# Reading the interface of a minibinder against a DUF2505 protein

The target is a DUF2505 domain-containing protein from Rhodococcus, and the starting design is a helical minibinder of 89 residues. All structures and binding outcomes here come from computation, not measurement.

Target sequence: MSRRIEHAATYDRSPQLLHTVLLDEAYWRARVEAVGGPAASLDSVERVDGGVEVRLTQSIPAEHLPSVVRKLRSGDLLVQRIERWGSLDGFSASGSFRASVPGTPVTLDGAHALSGDDASTTSRTTGTAKVAVPLVGAKIEKIIAENIAELLVIEQRFTVAWLAQR

Starting design: DDREDRNERMKMELRAFIEEFEEILRETDLDDEDRRELREIIDELRRIMRRAREDPDYFAENREEIFDLLDSLSVLFGIIFFVHPLRAQ

Computed backbone of the complex, before any changes:
Amino acid sequence: MSRRIEHAATYDRSPQLLHTVLLDEAYWRARVEAVGGPAASLDSVERVDGGVEVRLTQSIPAEHLPSVVRKLRSGDLLVQRIERWGSLDGFSASGSFRASVPGTPVTLDGAHALSGDDASTTSRTTGTAKVAVPLVGAKIEKIIAENIAELLVIEQRFTVAWLAQR
Amino acid sequence: DDREDRNERMKMELRAFIEEFEEILRETDLDDEDRRELREIIDELRRIMRRAREDPDYFAENREEIFDLLDSLSVLFGIIFFVHPLRAQ
């Protein structure tokens, strides 16, 4: 059963450089603008003990939602995310994420890891979707988790492009 | 009767949701496993409709659970269409 979020990315840059990017507010602002949706916002970036905590909101345009959903909820569907990264320890760093959709029983939780050497980094993300509804919640969780892994690919592509411009 | 009117409106709204869901399933480019999983969710929505026809108090007694399901499906479709705009054609 593929109810887990699983994603791995490889970069031709050191974990030190990647970690520097993850601490950079300009990176997060550009990422939110590029892949966060039209009403997306970067809510805060806070440096914490050599790492970072980022709070952001992504938007799914109302025009992409079924008409019945638009009757139930006004406006774009908003996803609130918290991304955390710890300090770099040698060639490694750990992180976590949480996402929720206010007013719904849907949450996402997970972990990130960077590892590598002077020339390359592997980034791994694992997590789960939780949908607290009887009988079909697990089926909904599975499909959400699969599509979140695809969002992580989109975010990886942004990061590769960002690194190429440096 | 206000209760009976609310129950009939809820039946209409859920039926409209099921019909729209089926149209999205037919028109969205999904793999076979996802299509099967979504079909099973539609079957649960149909079971809810059947219970509501058999018990006039069903929607009132199960409102929170029914709306939690509908909200969860809204999130599901929102995410699918956000990641795969071409699937929403």

Target residues are always labelled as such; all others belong to the binder. Helix 3 supplies most of the interface, setting Val75, Leu76, Ile79 and Phe82 against a largely hydrophobic surface. Helix 2 runs along the target helix bearing Lys139 and Ile143, while helix 1 reaches target Pro66 through Val69.

Each mutant is made from the current lead, the best design so far, and compared with it.

## 1. Met12→Glu + Glu37→Leu + Pro85→Ala

This mutant is predicted to bind better than the starting design. Glu37 forms a salt bridge with target Lys139; leucine gives that up but lies against target Lys139, Lys142 and Ile143. Lysine has a long hydrocarbon stem, so a patch of lysines can suit a nonpolar partner.

Position 12 has no lasting contact and Ala85 only grazes target His64, making Leu37 the likeliest contributor, though it is not tested alone. All three edits enter the current lead.

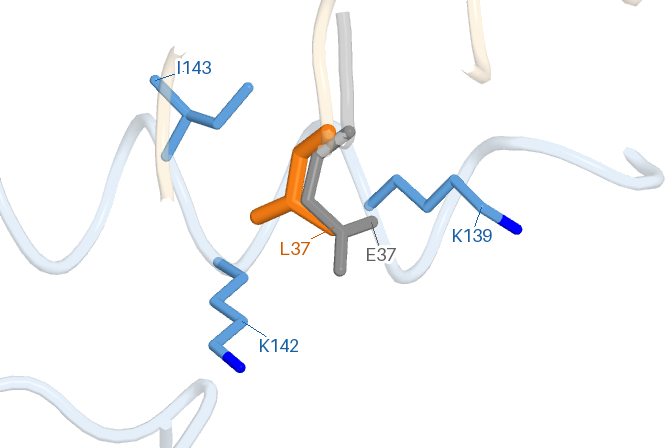
Glu37→Leu beside target Lys139, Lys142 and Ile143, with the old side chain gray, the new one orange and target residues blue. Throughout, dashed lines are the polar contacts of just the one model drawn; some don't hold up in repeat predictions, and the text doesn't count them.

## 2. Phe77→Leu + Ile79→Phe + Val83→Phe

Predicted binding is essentially unchanged. Leu77 adds target Val69, Phe79 reaches target Ile60 and Val79, and Phe83 exchanges target Glu150 for Leu151. Meanwhile, Glu20 loses its hydrogen bonds to target Ser67. Extra hydrophobic contact does not automatically help, and these edits are not kept.

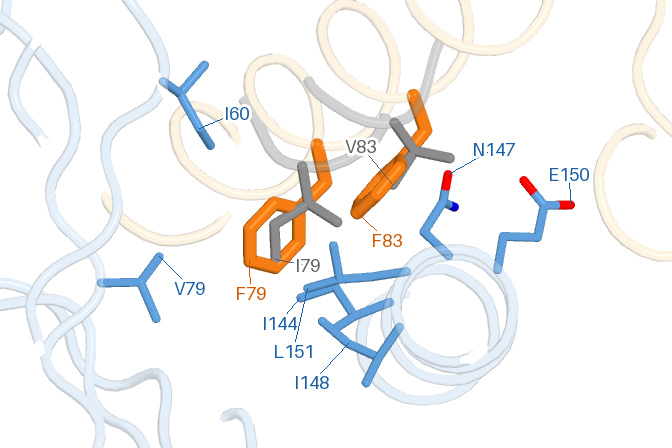
Ile79→Phe + Val83→Phe among target Ile60, Val79, Ile144, Asn147 and Leu151.

## 3. Asp34→Ser + Ile41→Val + Asp71→Gln + Arg87→Lys

Predicted affinity holds about level, so the current lead stays. Ser34 replaces a like-charge approach to target Glu146 with a hydrogen bond, while Gln71 trades a salt bridge to target Arg73 for a hydrogen bond. Val41 adds target Ile140, and Lys87 preserves the salt bridge to target Glu150. Gains and losses may be cancelling.

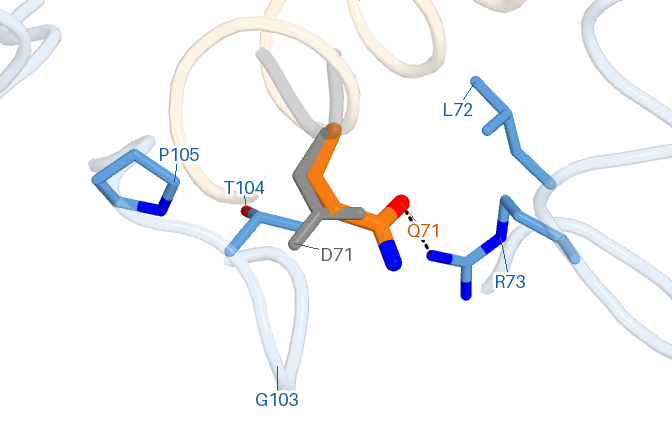
Asp71→Gln near target Arg73 and Thr104.

## 4. Phe17→Gly + Glu65→Asp + Leu73→Lys + Phe82→Pro

Predicted affinity falls sharply, and the mutant is dropped. It cannot be placed reliably on the target, so only the old contacts offer clues. Glycine removes the ring that meets target Val68, lysine brings charge to a position facing target Ile140, and aspartate shortens the side chain beside target Pro134. Proline removes the ring lying on target Gly36, Gly37 and Ile60, and may distort helix 3. No single edit can be blamed.

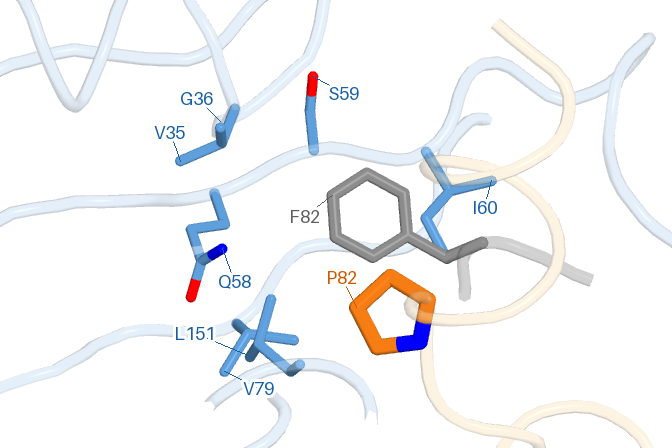
Phe82→Pro near target Val35, Gly36, Ile60 and Leu151.

## 5. Leu37→Met + Asp71→Pro + Leu73→Pro + Ile80→Ser

These edits are expected to reduce affinity greatly and are discarded. No dependable bound arrangement emerges. In the current lead, Asp71 pairs with target Arg73, Leu73 touches target Ile140, and both Leu37 and Ile80 meet target Ile143. Proline lacks the backbone hydrogen-bond donor that a helix needs, so two close together plausibly disrupt helix 3, though the other edits may contribute.

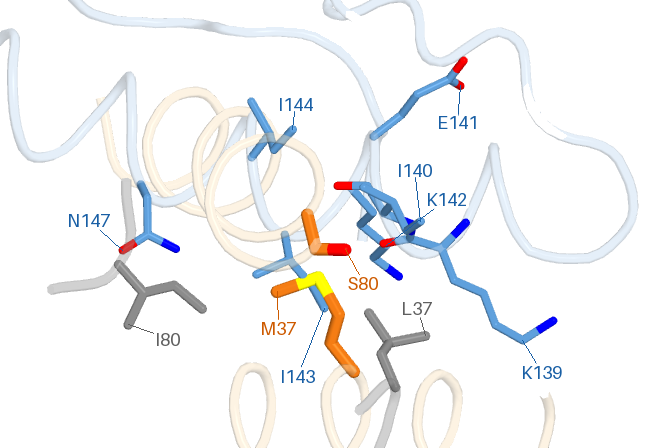
Leu37→Met + Ile80→Ser near target Lys139, Lys142 and Ile143, with the mutant overlaid on the current lead's pose.

## 6. Ser74→Ile

The mutant is predicted to bind about as well as the current lead, which stays. Isoleucine keeps serine's contact with target Val69 and adds target Arg73, while Phe77 loses target Pro66. The site apparently has room for a larger side chain without rewarding it.

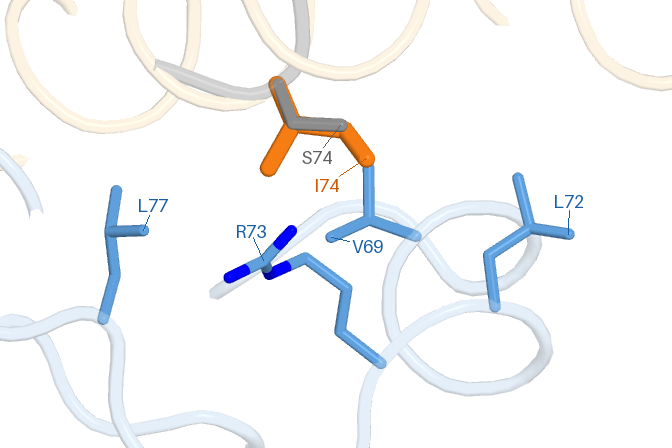
Ser74→Ile beside target Val69 and Arg73.

## 7. Glu20→His + Ile41→Val + Ser72→Phe + Gly78→Tyr

Predicted binding is greatly reduced. His20 loses glutamate's hydrogen bonds to target Ser67 and Val68, and Val41 withdraws from target Val136 and Lys139.

Ser72 and Gly78 only brush the target, whereas their replacements engage it broadly: Phe72 around target Val106, Val131 and Ile140, and Tyr78 around target Ile60, Leu65 and Leu77. Large rings where helix 3 already lies close may force it to sit differently, although neither edit is isolated. Nothing is kept.

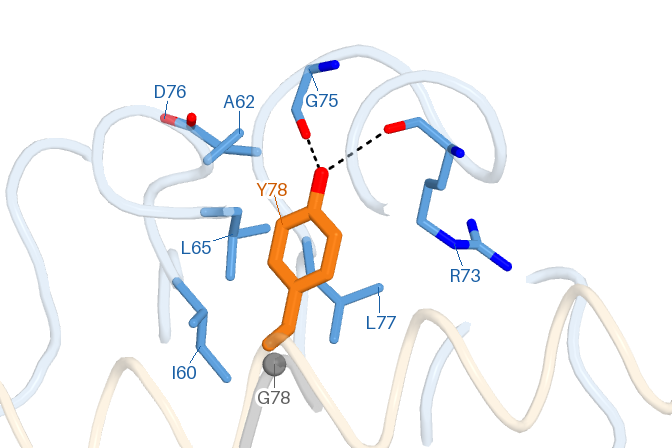
Gly78→Tyr among target Ile60, Leu65, Arg73 and Leu77.

## 8. Leu76→Trp

With this one edit, the design is predicted to bind far worse. Leucine rests on target Ile140 and Ile143; tryptophan shifts to target Ile143 and Ile144, and both Leu38 and Ile80 lose target Ile143. The bulky indole probably wedges apart a closely fitted hydrophobic cluster. Leu76 stays.

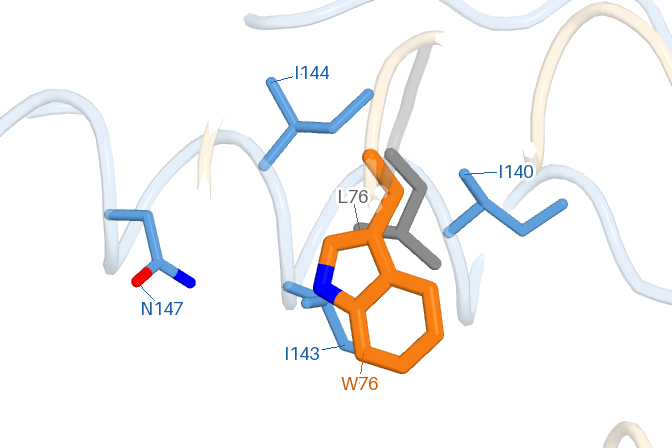
Leu76→Trp against target Ile140, Ile143, Ile144 and Asn147.

## 9. Leu38→Lys + Leu69→Lys + Val75→Thr

Predicted affinity falls steeply, leaving no trustworthy model of the complex, and the edits are dropped. Each makes a nonpolar contact residue more polar: Leu38 faces target Ile143, Leu69 target Val133, and Val75 target Val101, Thr104 and Val106. Burying charges or a hydroxyl without good partners is costly, which may explain the combined loss.

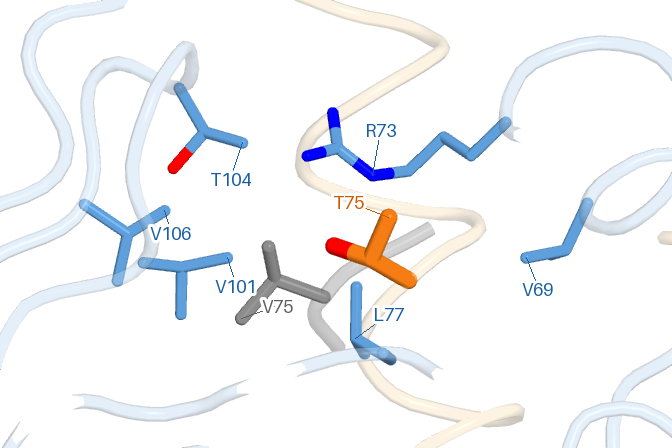
Val75→Thr near target Val101, Thr104 and Val106, with the mutant superimposed on the current lead's pose.

## 10. Phe81→Lys

Predicted binding is about the same. Phenylalanine lies against target Pro66, whereas lysine merely skims target His64. The ring seems dispensable, perhaps because this position is near the rim, where a charge can stay hydrated. The current lead stands.

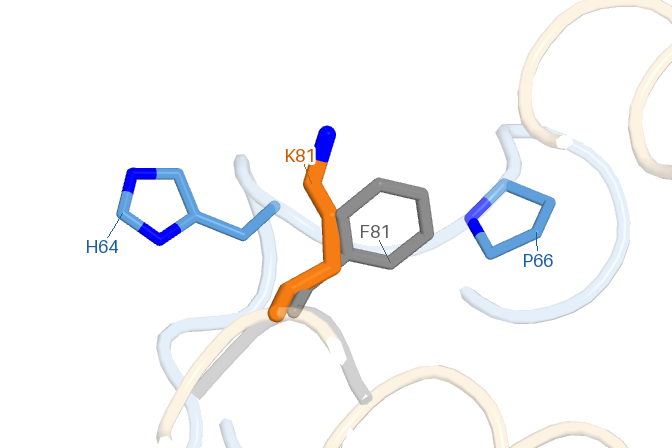
Phe81→Lys beside target His64 and Pro66.

## 11. Ser74→Thr

This edit leaves predicted affinity effectively unchanged and is not adopted. Threonine touches target Val69 just as serine does. Together with mutant 6, this suggests that position 74 tolerates both polar and nonpolar side chains.

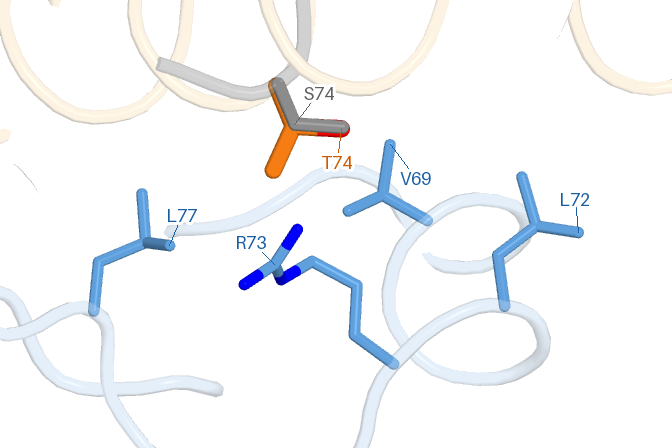
Ser74→Thr near target Val69 and Arg73.

## 12. Glu44→Tyr

Predicted binding shows no real change, and the current lead is retained. Both side chains lie against target Leu135 and Val136. The carbon stem of glutamate may already provide what this patch can use.

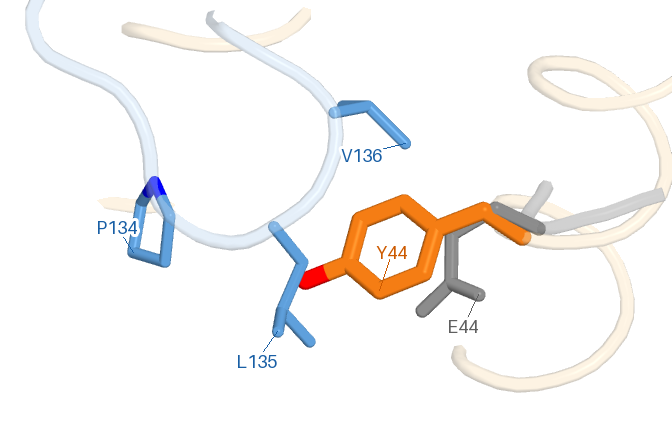
Glu44→Tyr alongside target Pro134, Leu135 and Val136.

## 13. Val75→Ile

The mutant is predicted to bind worse, so valine stays. Both residues contact target Val101, Thr104 and Val106, so the contacts alone do not explain the loss. A reasonable inference is that the pocket fits valine too snugly to welcome another carbon.

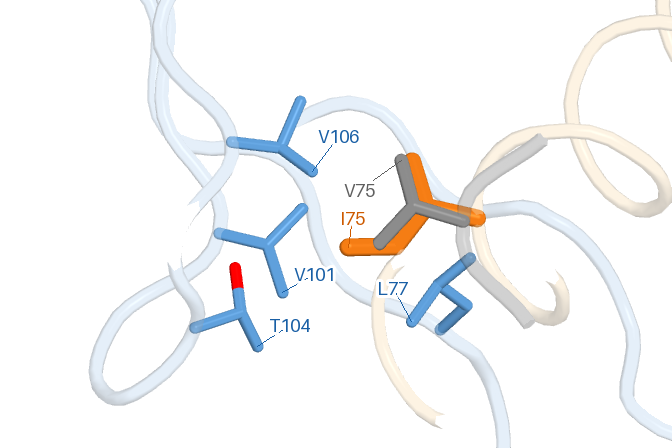
Val75→Ile among target Leu77, Val101, Thr104 and Val106.

## 14. Asp34→Ser

Predicted affinity rises, and Ser34 joins the current lead. Aspartate touches target Ile143 but holds its negative charge near target Glu146. Serine gives up the first contact and hydrogen-bonds to that glutamate, probably relieving repulsion. The same edit appears in mutant 3, where its companions may mask the benefit.

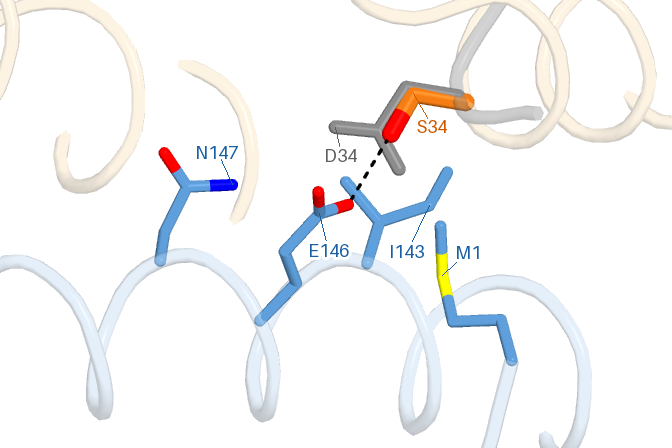
Asp34→Ser near target Ile143, Glu146 and Asn147.

## 15. Glu20→Gly + Glu44→Tyr + Phe81→Lys + Arg87→Lys

Together these edits are expected to enhance affinity, and all four are carried forward. Gly20 gives up glutamate's contacts with target Pro66, Ser67 and Val68. Helix 1 engages differently, with Arg9 and Glu13 reaching target Leu72 and Phe17 meeting target Pro66. Tyr44 and Lys87 keep their predecessors' partners, while position 81 moves from target Pro66 to His64.

The edits at 44 and 81 are each neutral alone in the previous lead. That makes the helix 1 adjustment a tempting explanation, but a combined effect is also possible.

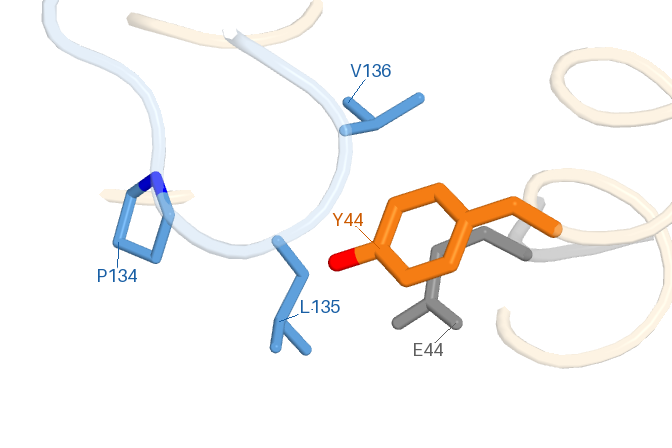
Glu44→Tyr next to target Pro134, Leu135 and Val136.

## 16. Asp71→His

Predicted affinity scarcely moves, and Asp71 remains. Histidine replaces the salt bridge to target Arg73 with a hydrogen bond and packing, while still touching target Thr104. As with glutamine in mutant 3, a polar partner seems sufficient for this arginine.

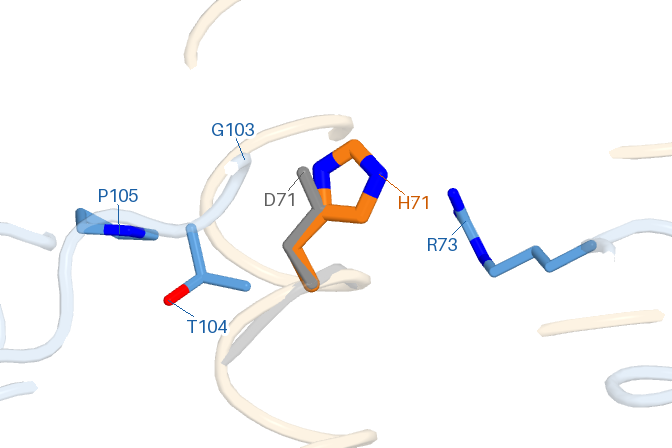
Asp71→His beside target Arg73 and Thr104.

## What this target wants from a binder

The best design overall is mutant 15, which is predicted to bind far better than the start and has a confidently modelled interface. It carries Met12→Glu + Glu20→Gly + Asp34→Ser + Glu37→Leu + Glu44→Tyr + Phe81→Lys + Pro85→Ala + Arg87→Lys.

Final design: DDREDRNERMKEELRAFIEGFEEILRETDLDDESRRLLREIIDYLRRIMRRAREDPDYFAENREEIFDLLDSLSVLFGIIKFVHALKAQ

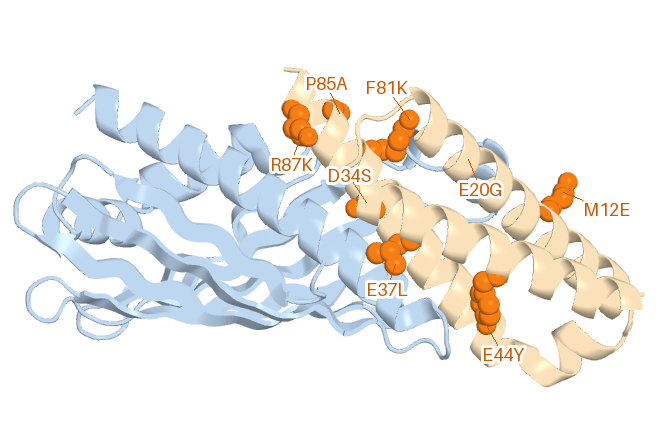
The whole final complex, with the target pale blue, the binder pale orange and side chains that differ from the start as orange spheres.

The predictions favor a closely fitted hydrophobic face on helix 3. The clearest preferences are valine at 75, against target Val101, Thr104 and Val106, and leucine at 76, against target Ile140 and Ile143. Leu38, Leu69, Ile79, Ile80 and Phe82 extend the nonpolar interface, though none is tested alone.

Around this core, the predictions favor neutral serine at 34 near target Glu146 and, less certainly, leucine at 37 along the target's lysine stems. Position 71 accepts several polar partners for target Arg73, and positions 44, 74 and 81 tolerate varied chemistry.

The predictions argue against enlarging Val75 or Leu76. On the weaker evidence of combined edits, they also discourage large rings at 72 and 78, charges on the hydrophobic face, and prolines within the contacting stretch of helix 3.